# Fitting an antibody Fv to a NUDIX hydrolase

This site on a NUDIX hydrolase from Paracoccaceae combines acidic loops, exposed backbone and nonpolar side chains. An antibody must cover the greasy surface while replacing the hydrogen bonds that polar groups lose as water leaves. All structures and outcomes here are computed, and none has experimental confirmation.

Target sequence: MESERAFGGAKIILHCDGALVTHLRDDIPSIPFPNMWDLPGGGAEGSETPKGCALRETFEEYGLKIEPKRINWGRRYASLLRPNTDNWFFAAPITPEDIANIVFGEEGQYWQMMSFESYITHQNAVPHLQSQVRDFLAEEI

Starting Fv: VH: QVQLVQSGAEVKKPGSSVKVSCKASGYTFTSDFINWVRQAPGQGLEWMGEISPKYSTAYYNEKFKAKATITADKSTSTAYMELSSLRSEDTAVYYCARNDRKRGNLLDYWGQGTTVTVSS VL: DIQMTQSPSSLSASVGDRVTITCRASQDISVLLNWYQQKPGKAPKLLIYYASFLQSGVPSRFSGSGSGTDFTFTISSLQPEDIATYFCQQNFDGRLTFGGGTKVEIK

Numbering is sequential along each chain. Each candidate is built on and compared with the template, the best design so far.

## Heavy-chain S to N at position 52 and T to S at 57

In complex with the target, this variant is predicted to enhance affinity, and it becomes the template. Both positions lie in CDR-H2. S52 only grazes target Q109, whereas the longer N52 hydrogen-bonds to it, a plausible source of the gain. Position 57 remains at the fringe of target D27.

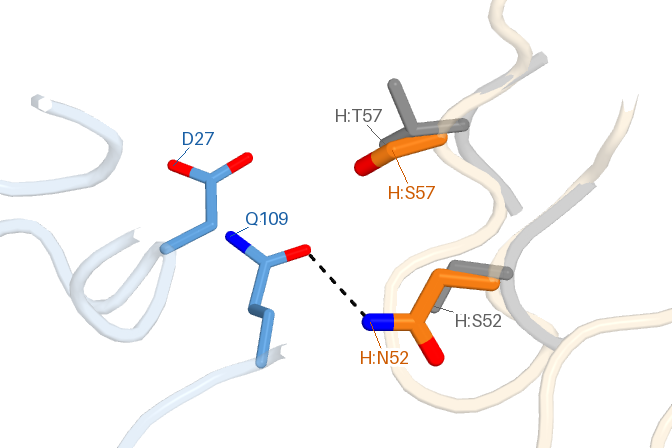
Heavy-chain S to N at 52 and T to S at 57 beside target D27 and Q109, with old side chains gray, new ones orange and target residues blue. The close-ups each come from a single predicted structure, whose polar contacts are dashed; only those that persist from model to model count as bonds in the text.

## Heavy-chain F to L at position 33 and G to V at 104; light-chain L to F at 32 and G to Y at 94

After these substitutions, predicted affinity is far lower. In the template, heavy-chain F33 rests on target Q109 and Y110, and light-chain L32 on M113. The glycines lie by target W111 and Q112. Added bulk may crowd this strand, but the candidate has no reliable modelled placement to reveal a cause.

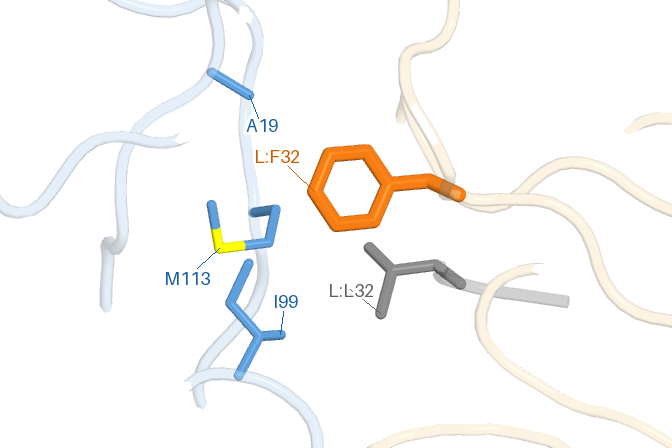
Light-chain L to F at 32, with target A19, I99 and M113.

## Heavy-chain E to A at position 50 and Y to V at 55; light-chain V to W at 31 and L to F at 32

Modelled binding is sharply down against the template. The candidate gives up the heavy-chain Y55 ring, which covers target D26 to I28, and enlarges light-chain residues facing target P96 and M113. Its docking is uncertain. Light-chain F32 recurs from the previous candidate, making it suspect, though neither isolates it.

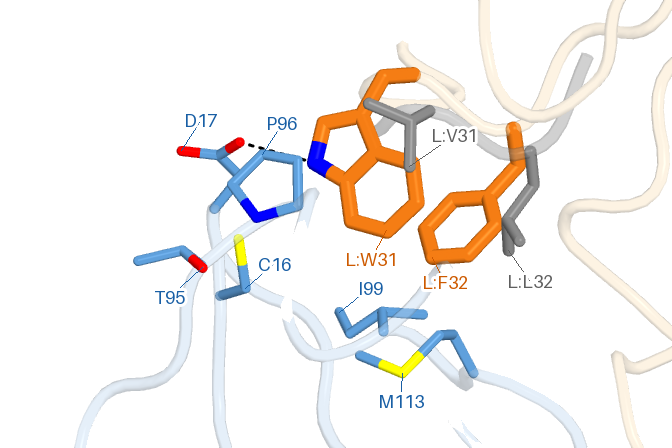
Light-chain V to W at 31 and L to F at 32, near target P96, I99 and M113.

## Heavy-chain E to F at position 50 and R to K at 101; light-chain D to Y at 93

This variant is expected to reduce affinity greatly, and it yields no trustworthy complex. In the template, heavy-chain R101 hydrogen-bonds to the backbone of target G105, G108 and Q109, and light-chain D93 to target S115 and S118. Lysine keeps the charge but lacks arginine's broad fan of donors, and tyrosine lacks the carboxylate. Either loss could matter.

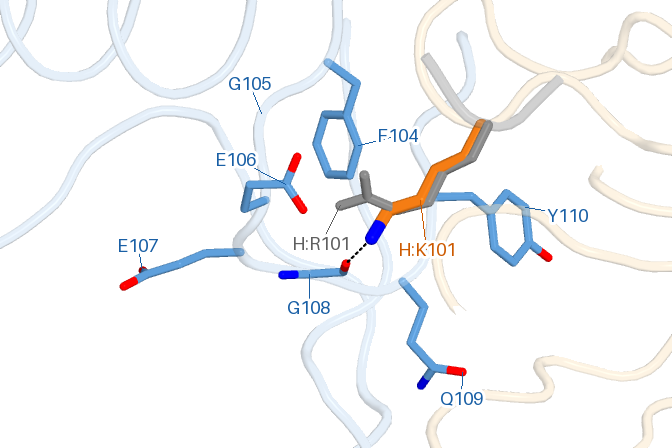
Heavy-chain R to K at 101 beside target F104 through Y110.

## Heavy-chain K to Q at position 102 and N to R at 105; light-chain S to I at 30 and D to E at 93

With these substitutions, computed affinity is higher, and all are carried forward. Light-chain I30 packs against target C16, P96 and I99, where serine made only glancing contact. The longer light-chain E93 keeps aspartate's hydrogen bonds while adding another to target S115 and packing against M114.

In CDR-H3, R105 settles against target Y110, and Q102 takes over a backbone hydrogen bond to target W111 from neighboring R103. The credit cannot be divided.

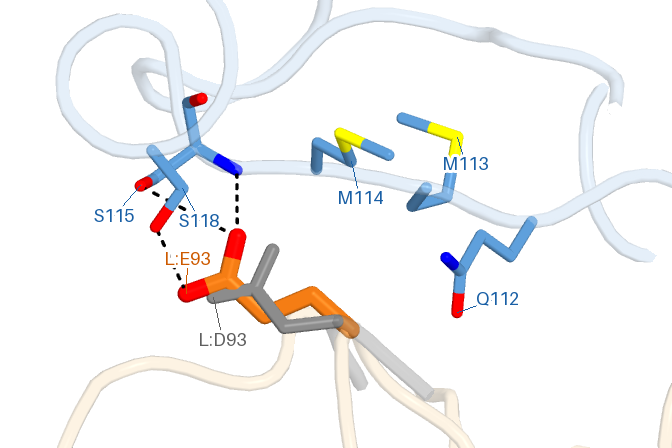
Light-chain D to E at 93 beside target Q112 through S115 and S118.

## Heavy-chain E to G at position 50; light-chain Y to H at 50 and F to G at 92

Predicted binding is down against the template. Light-chain F92 in CDR-L3 covers target A19 and M113 to S115, a surface glycine leaves largely bare. Light-chain H50 gains a hydrogen bond to the target A100 backbone but loses packing on W111, and heavy-chain position 50 gives up a marginal contact. Lost nonpolar burial probably contributes.

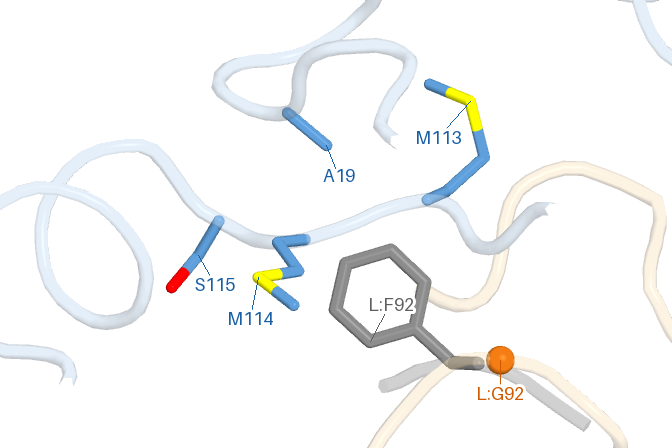
Light-chain F to G at 92, with target A19, M113, M114 and S115.

## Heavy-chain R to Q at position 105; light-chain E to T at 93

This pair is an affinity-reducing change in the model. Heavy-chain Q105 still lies against target Y110. Light-chain T93, however, loses the backbone pairing with target M113, the packing on M114 and the hydrogen bonds to S115 and S118. A short, neutral side chain seems a poor replacement for this carboxylate.

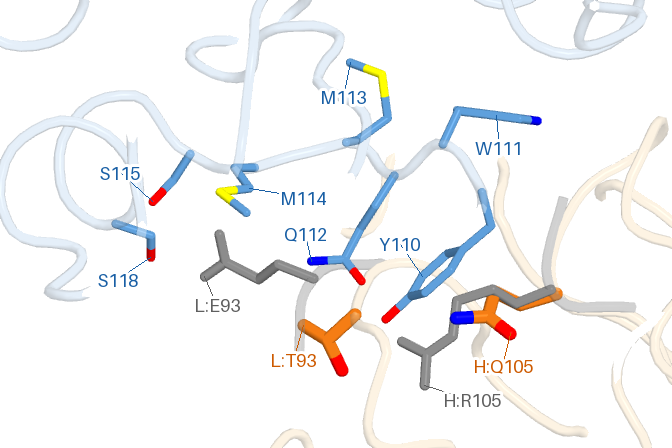
Light-chain E to T at 93 and heavy-chain R to Q at 105, along target Y110 through S115 and S118.

## Heavy-chain F to M at position 33 and Y to H at 55; light-chain D to G at 28

After these substitutions, expected affinity is about the same, so the template stays. Heavy-chain H55, another polar ring, preserves tyrosine's packing and its hydrogen bond to target D26, and adds one to the D27 backbone. Heavy-chain M33 keeps target Y110 but releases Q109. Light-chain G28 removes a like charge near target D17, without net benefit in this combination.

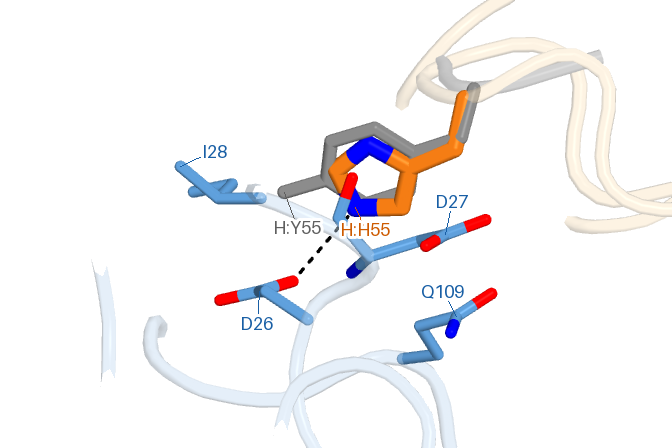
Heavy-chain Y to H at 55, with target D26, D27, I28 and Q109.

## Heavy-chain N to Q at position 99; light-chain V to I at 31 and L to Q at 32

Computed binding is up, and this candidate becomes the template. Light-chain V31 in CDR-L1 packs only on target P96, while isoleucine's extra carbon extends the contact to I99 and A100. Light-chain Q32 still meets target M113, and heavy-chain Q99 just brushes Y110. Fuller coverage of the nonpolar helix may explain the gain, although light-chain Y50 loses its packing on target W111.

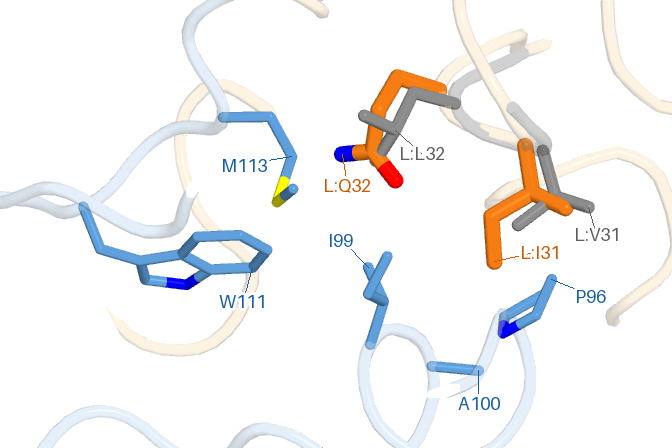
Light-chain V to I at 31 and L to Q at 32, with target P96, I99, A100, W111 and M113.

## Heavy-chain F to S at position 33, Y to V at 59 and R to H at 103; light-chain D to Y at 28

This variant is predicted to be roughly affinity-neutral and is not retained. Heavy-chain S33 abandons target Q109 and Y110, and V59 loses a hydrogen bond to target N35. Heavy-chain position 103 stays peripheral. The lost contacts may be dispensable, or offset as heavy-chain R101 packs against target Y110 and the light-chain charge near D17 disappears.

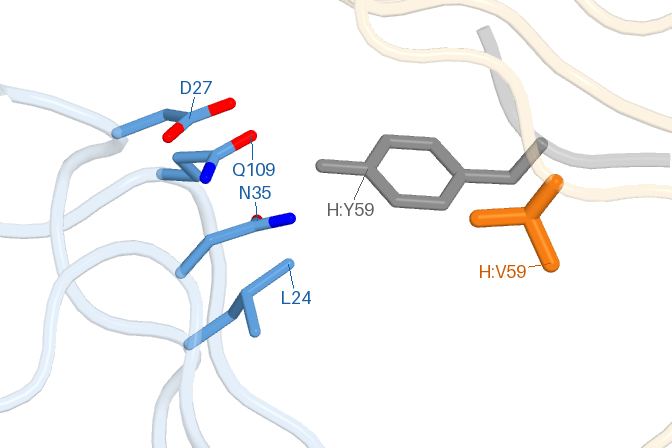
Heavy-chain Y to V at 59, with target L24, D27, N35 and Q109.

## Heavy-chain R to M at positions 101 and 105; light-chain G to Y at 94

Following these substitutions, modelled affinity is much lower. Both methionines pack on target Y110, but their side chains cannot donate hydrogen bonds. Position 101 loses its bonds to the backbone of target G105, E106, G108 and Q109, and position 105 its bond to Q112. Light-chain Y94 gains contacts with target Q112 and H122, apparently too little compensation.

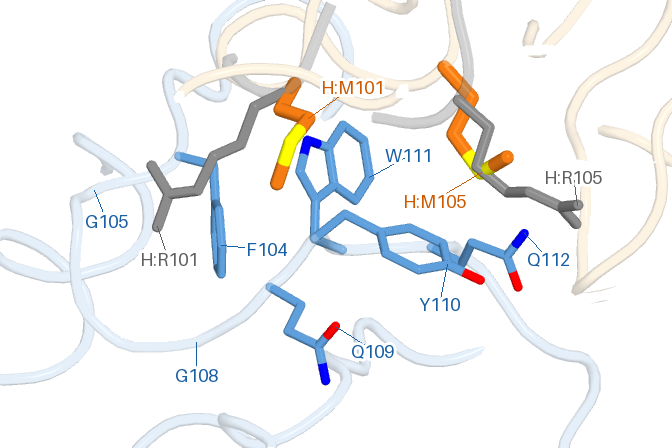
Heavy-chain R to M at 101 and 105, with target F104, G105 and G108 through Q112.

## Heavy-chain R to F at position 101; light-chain I to L at 30

Expected binding falls below the template's. Heavy-chain F101 packs on target F104 and G105 but supplies none of arginine's hydrogen bonds. Light-chain L30 leaves target C16, D17, P96 and I99 for A19 and M113, so even an isomer can occupy different ground. Either shift could account for the decline.

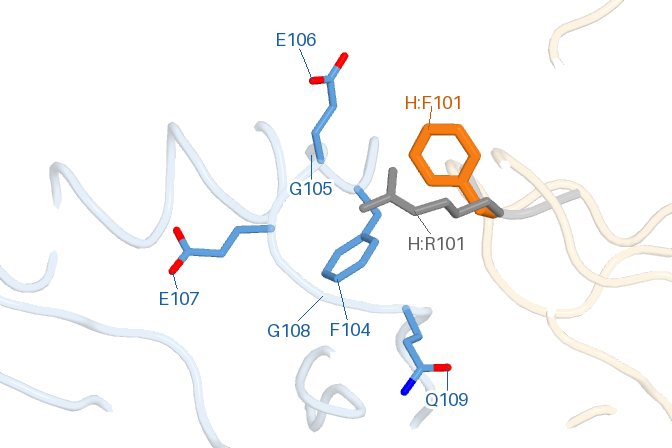
Heavy-chain R to F at 101 beside target F104 through Q109.

## Heavy-chain S to R at position 57, R to L at 103 and G to F at 104

This variant is computed to reduce affinity. R57 turns a hydrogen bond with target D27 into a salt bridge, F104 packs along target Y110 to Q112, and L103 remains marginal. These gains do not explain the result. Heavy-chain E50 loses its bond to target Y110 and light-chain F92 its packing on S115, hinting that added bulk displaces other contacts.

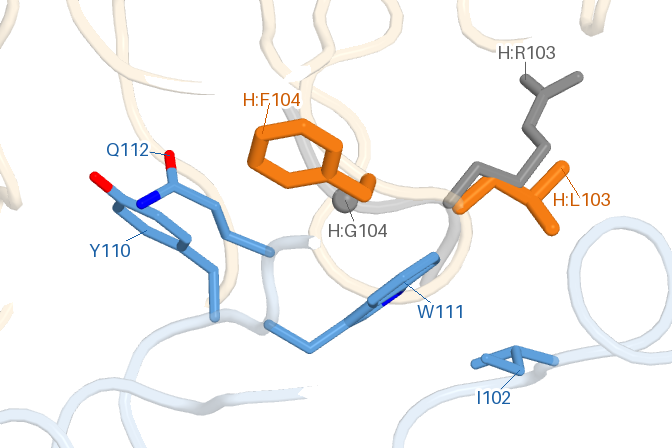
Heavy-chain G to F at 104 and R to L at 103, with target I102, Y110, W111 and Q112.

## Light-chain I to Y at position 30 and Y to L at 50

After this pair, predicted affinity is lower. Y30 hydrogen-bonds to target D17 but, like leucine before it, moves toward A19 and M113 and leaves P96 and I99. L50 trades target A100 for I99. Heavy-chain hydrogen bonds to target Y110 and D27 also vanish, suggesting a wider disturbance.

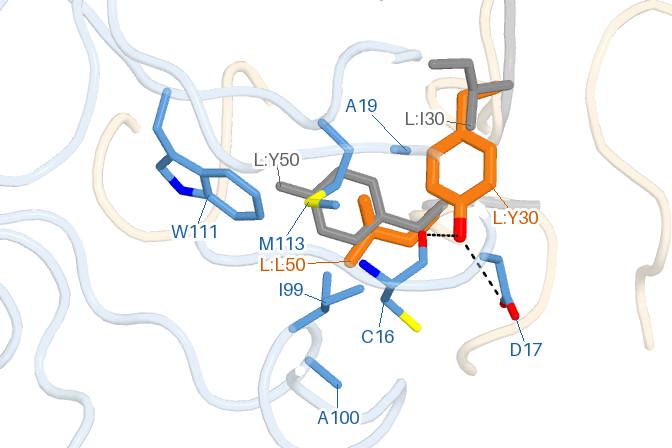
Light-chain I to Y at 30 and Y to L at 50, with the old binder overlaid on the new pose near target D17, A19, I99, A100 and M113.

## Heavy-chain Y to A at position 55, Y to S at 59, R to L at 103 and G to R at 104

Modelled binding is far down against the template. A55 retains only target D27, losing D26, I28 and Q109, while S59 and S57 lose hydrogen bonds to target N35 and D27. R104 adds contacts along target Y110 to Q112, and L103 stays marginal. Since an earlier candidate tolerates losing Y59, the missing ring at 55 and the bulk at 104 are likelier causes.

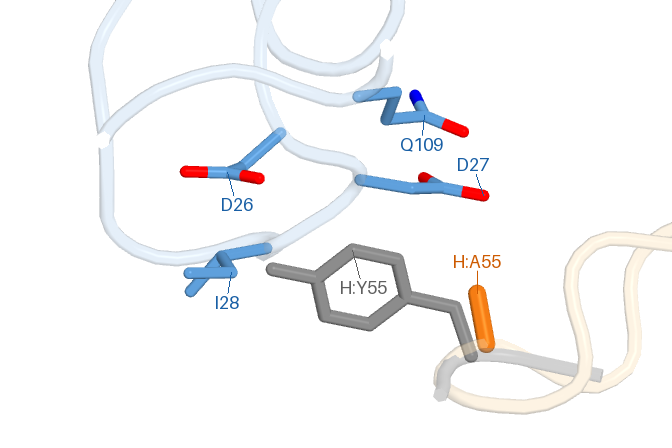
Heavy-chain Y to A at 55, with target D26, D27, I28 and Q109.

## The resulting design

The best design carries heavy-chain N52, S57, Q99, Q102 and R105 with light-chain I30, I31, Q32 and E93. Its interface is confidently modelled, and its predicted binding is far better than that of the starting Fv.

Final Fv: VH: QVQLVQSGAEVKKPGSSVKVSCKASGYTFTSDFINWVRQAPGQGLEWMGEINPKYSSAYYNEKFKAKATITADKSTSTAYMELSSLRSEDTAVYYCARQDRQRGRLLDYWGQGTTVTVSS VL: DIQMTQSPSSLSASVGDRVTITCRASQDIIIQLNWYQQKPGKAPKLLIYYASFLQSGVPSRFSGSGSGTDFTFTISSLQPEDIATYFCQQNFEGRLTFGGGTKVEIK

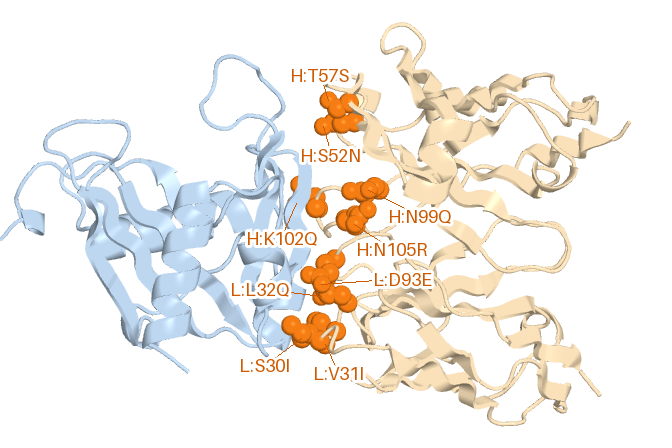
The final complex, with the target pale blue, the binder pale orange and side chains that differ from the start as orange spheres.

## What this target wants

The predictions favor hydrogen bonds matched to the target's backbone and polar side chains: heavy-chain arginine at 101 for the G105 to Q109 stretch, asparagine at 52 for Q109, and light-chain glutamate at 93 for S115 and S118. Heavy-chain position 55 suits a polar ring, tyrosine or histidine, against target D26 to I28.

For nonpolar coverage, they favor light-chain isoleucines at 30 and 31 against target P96 to A100, and phenylalanine at 92 over A19 and M113 to S115. Heavy-chain positions 33 and 59 and light-chain position 28 appear more forgiving.

They disfavor replacing heavy-chain R101, stripping those rings, enlarging the glycines at heavy-chain 104 and light-chain 94, and placing phenylalanine at light-chain 32. Because every candidate combines substitutions, each single-position preference remains an inference.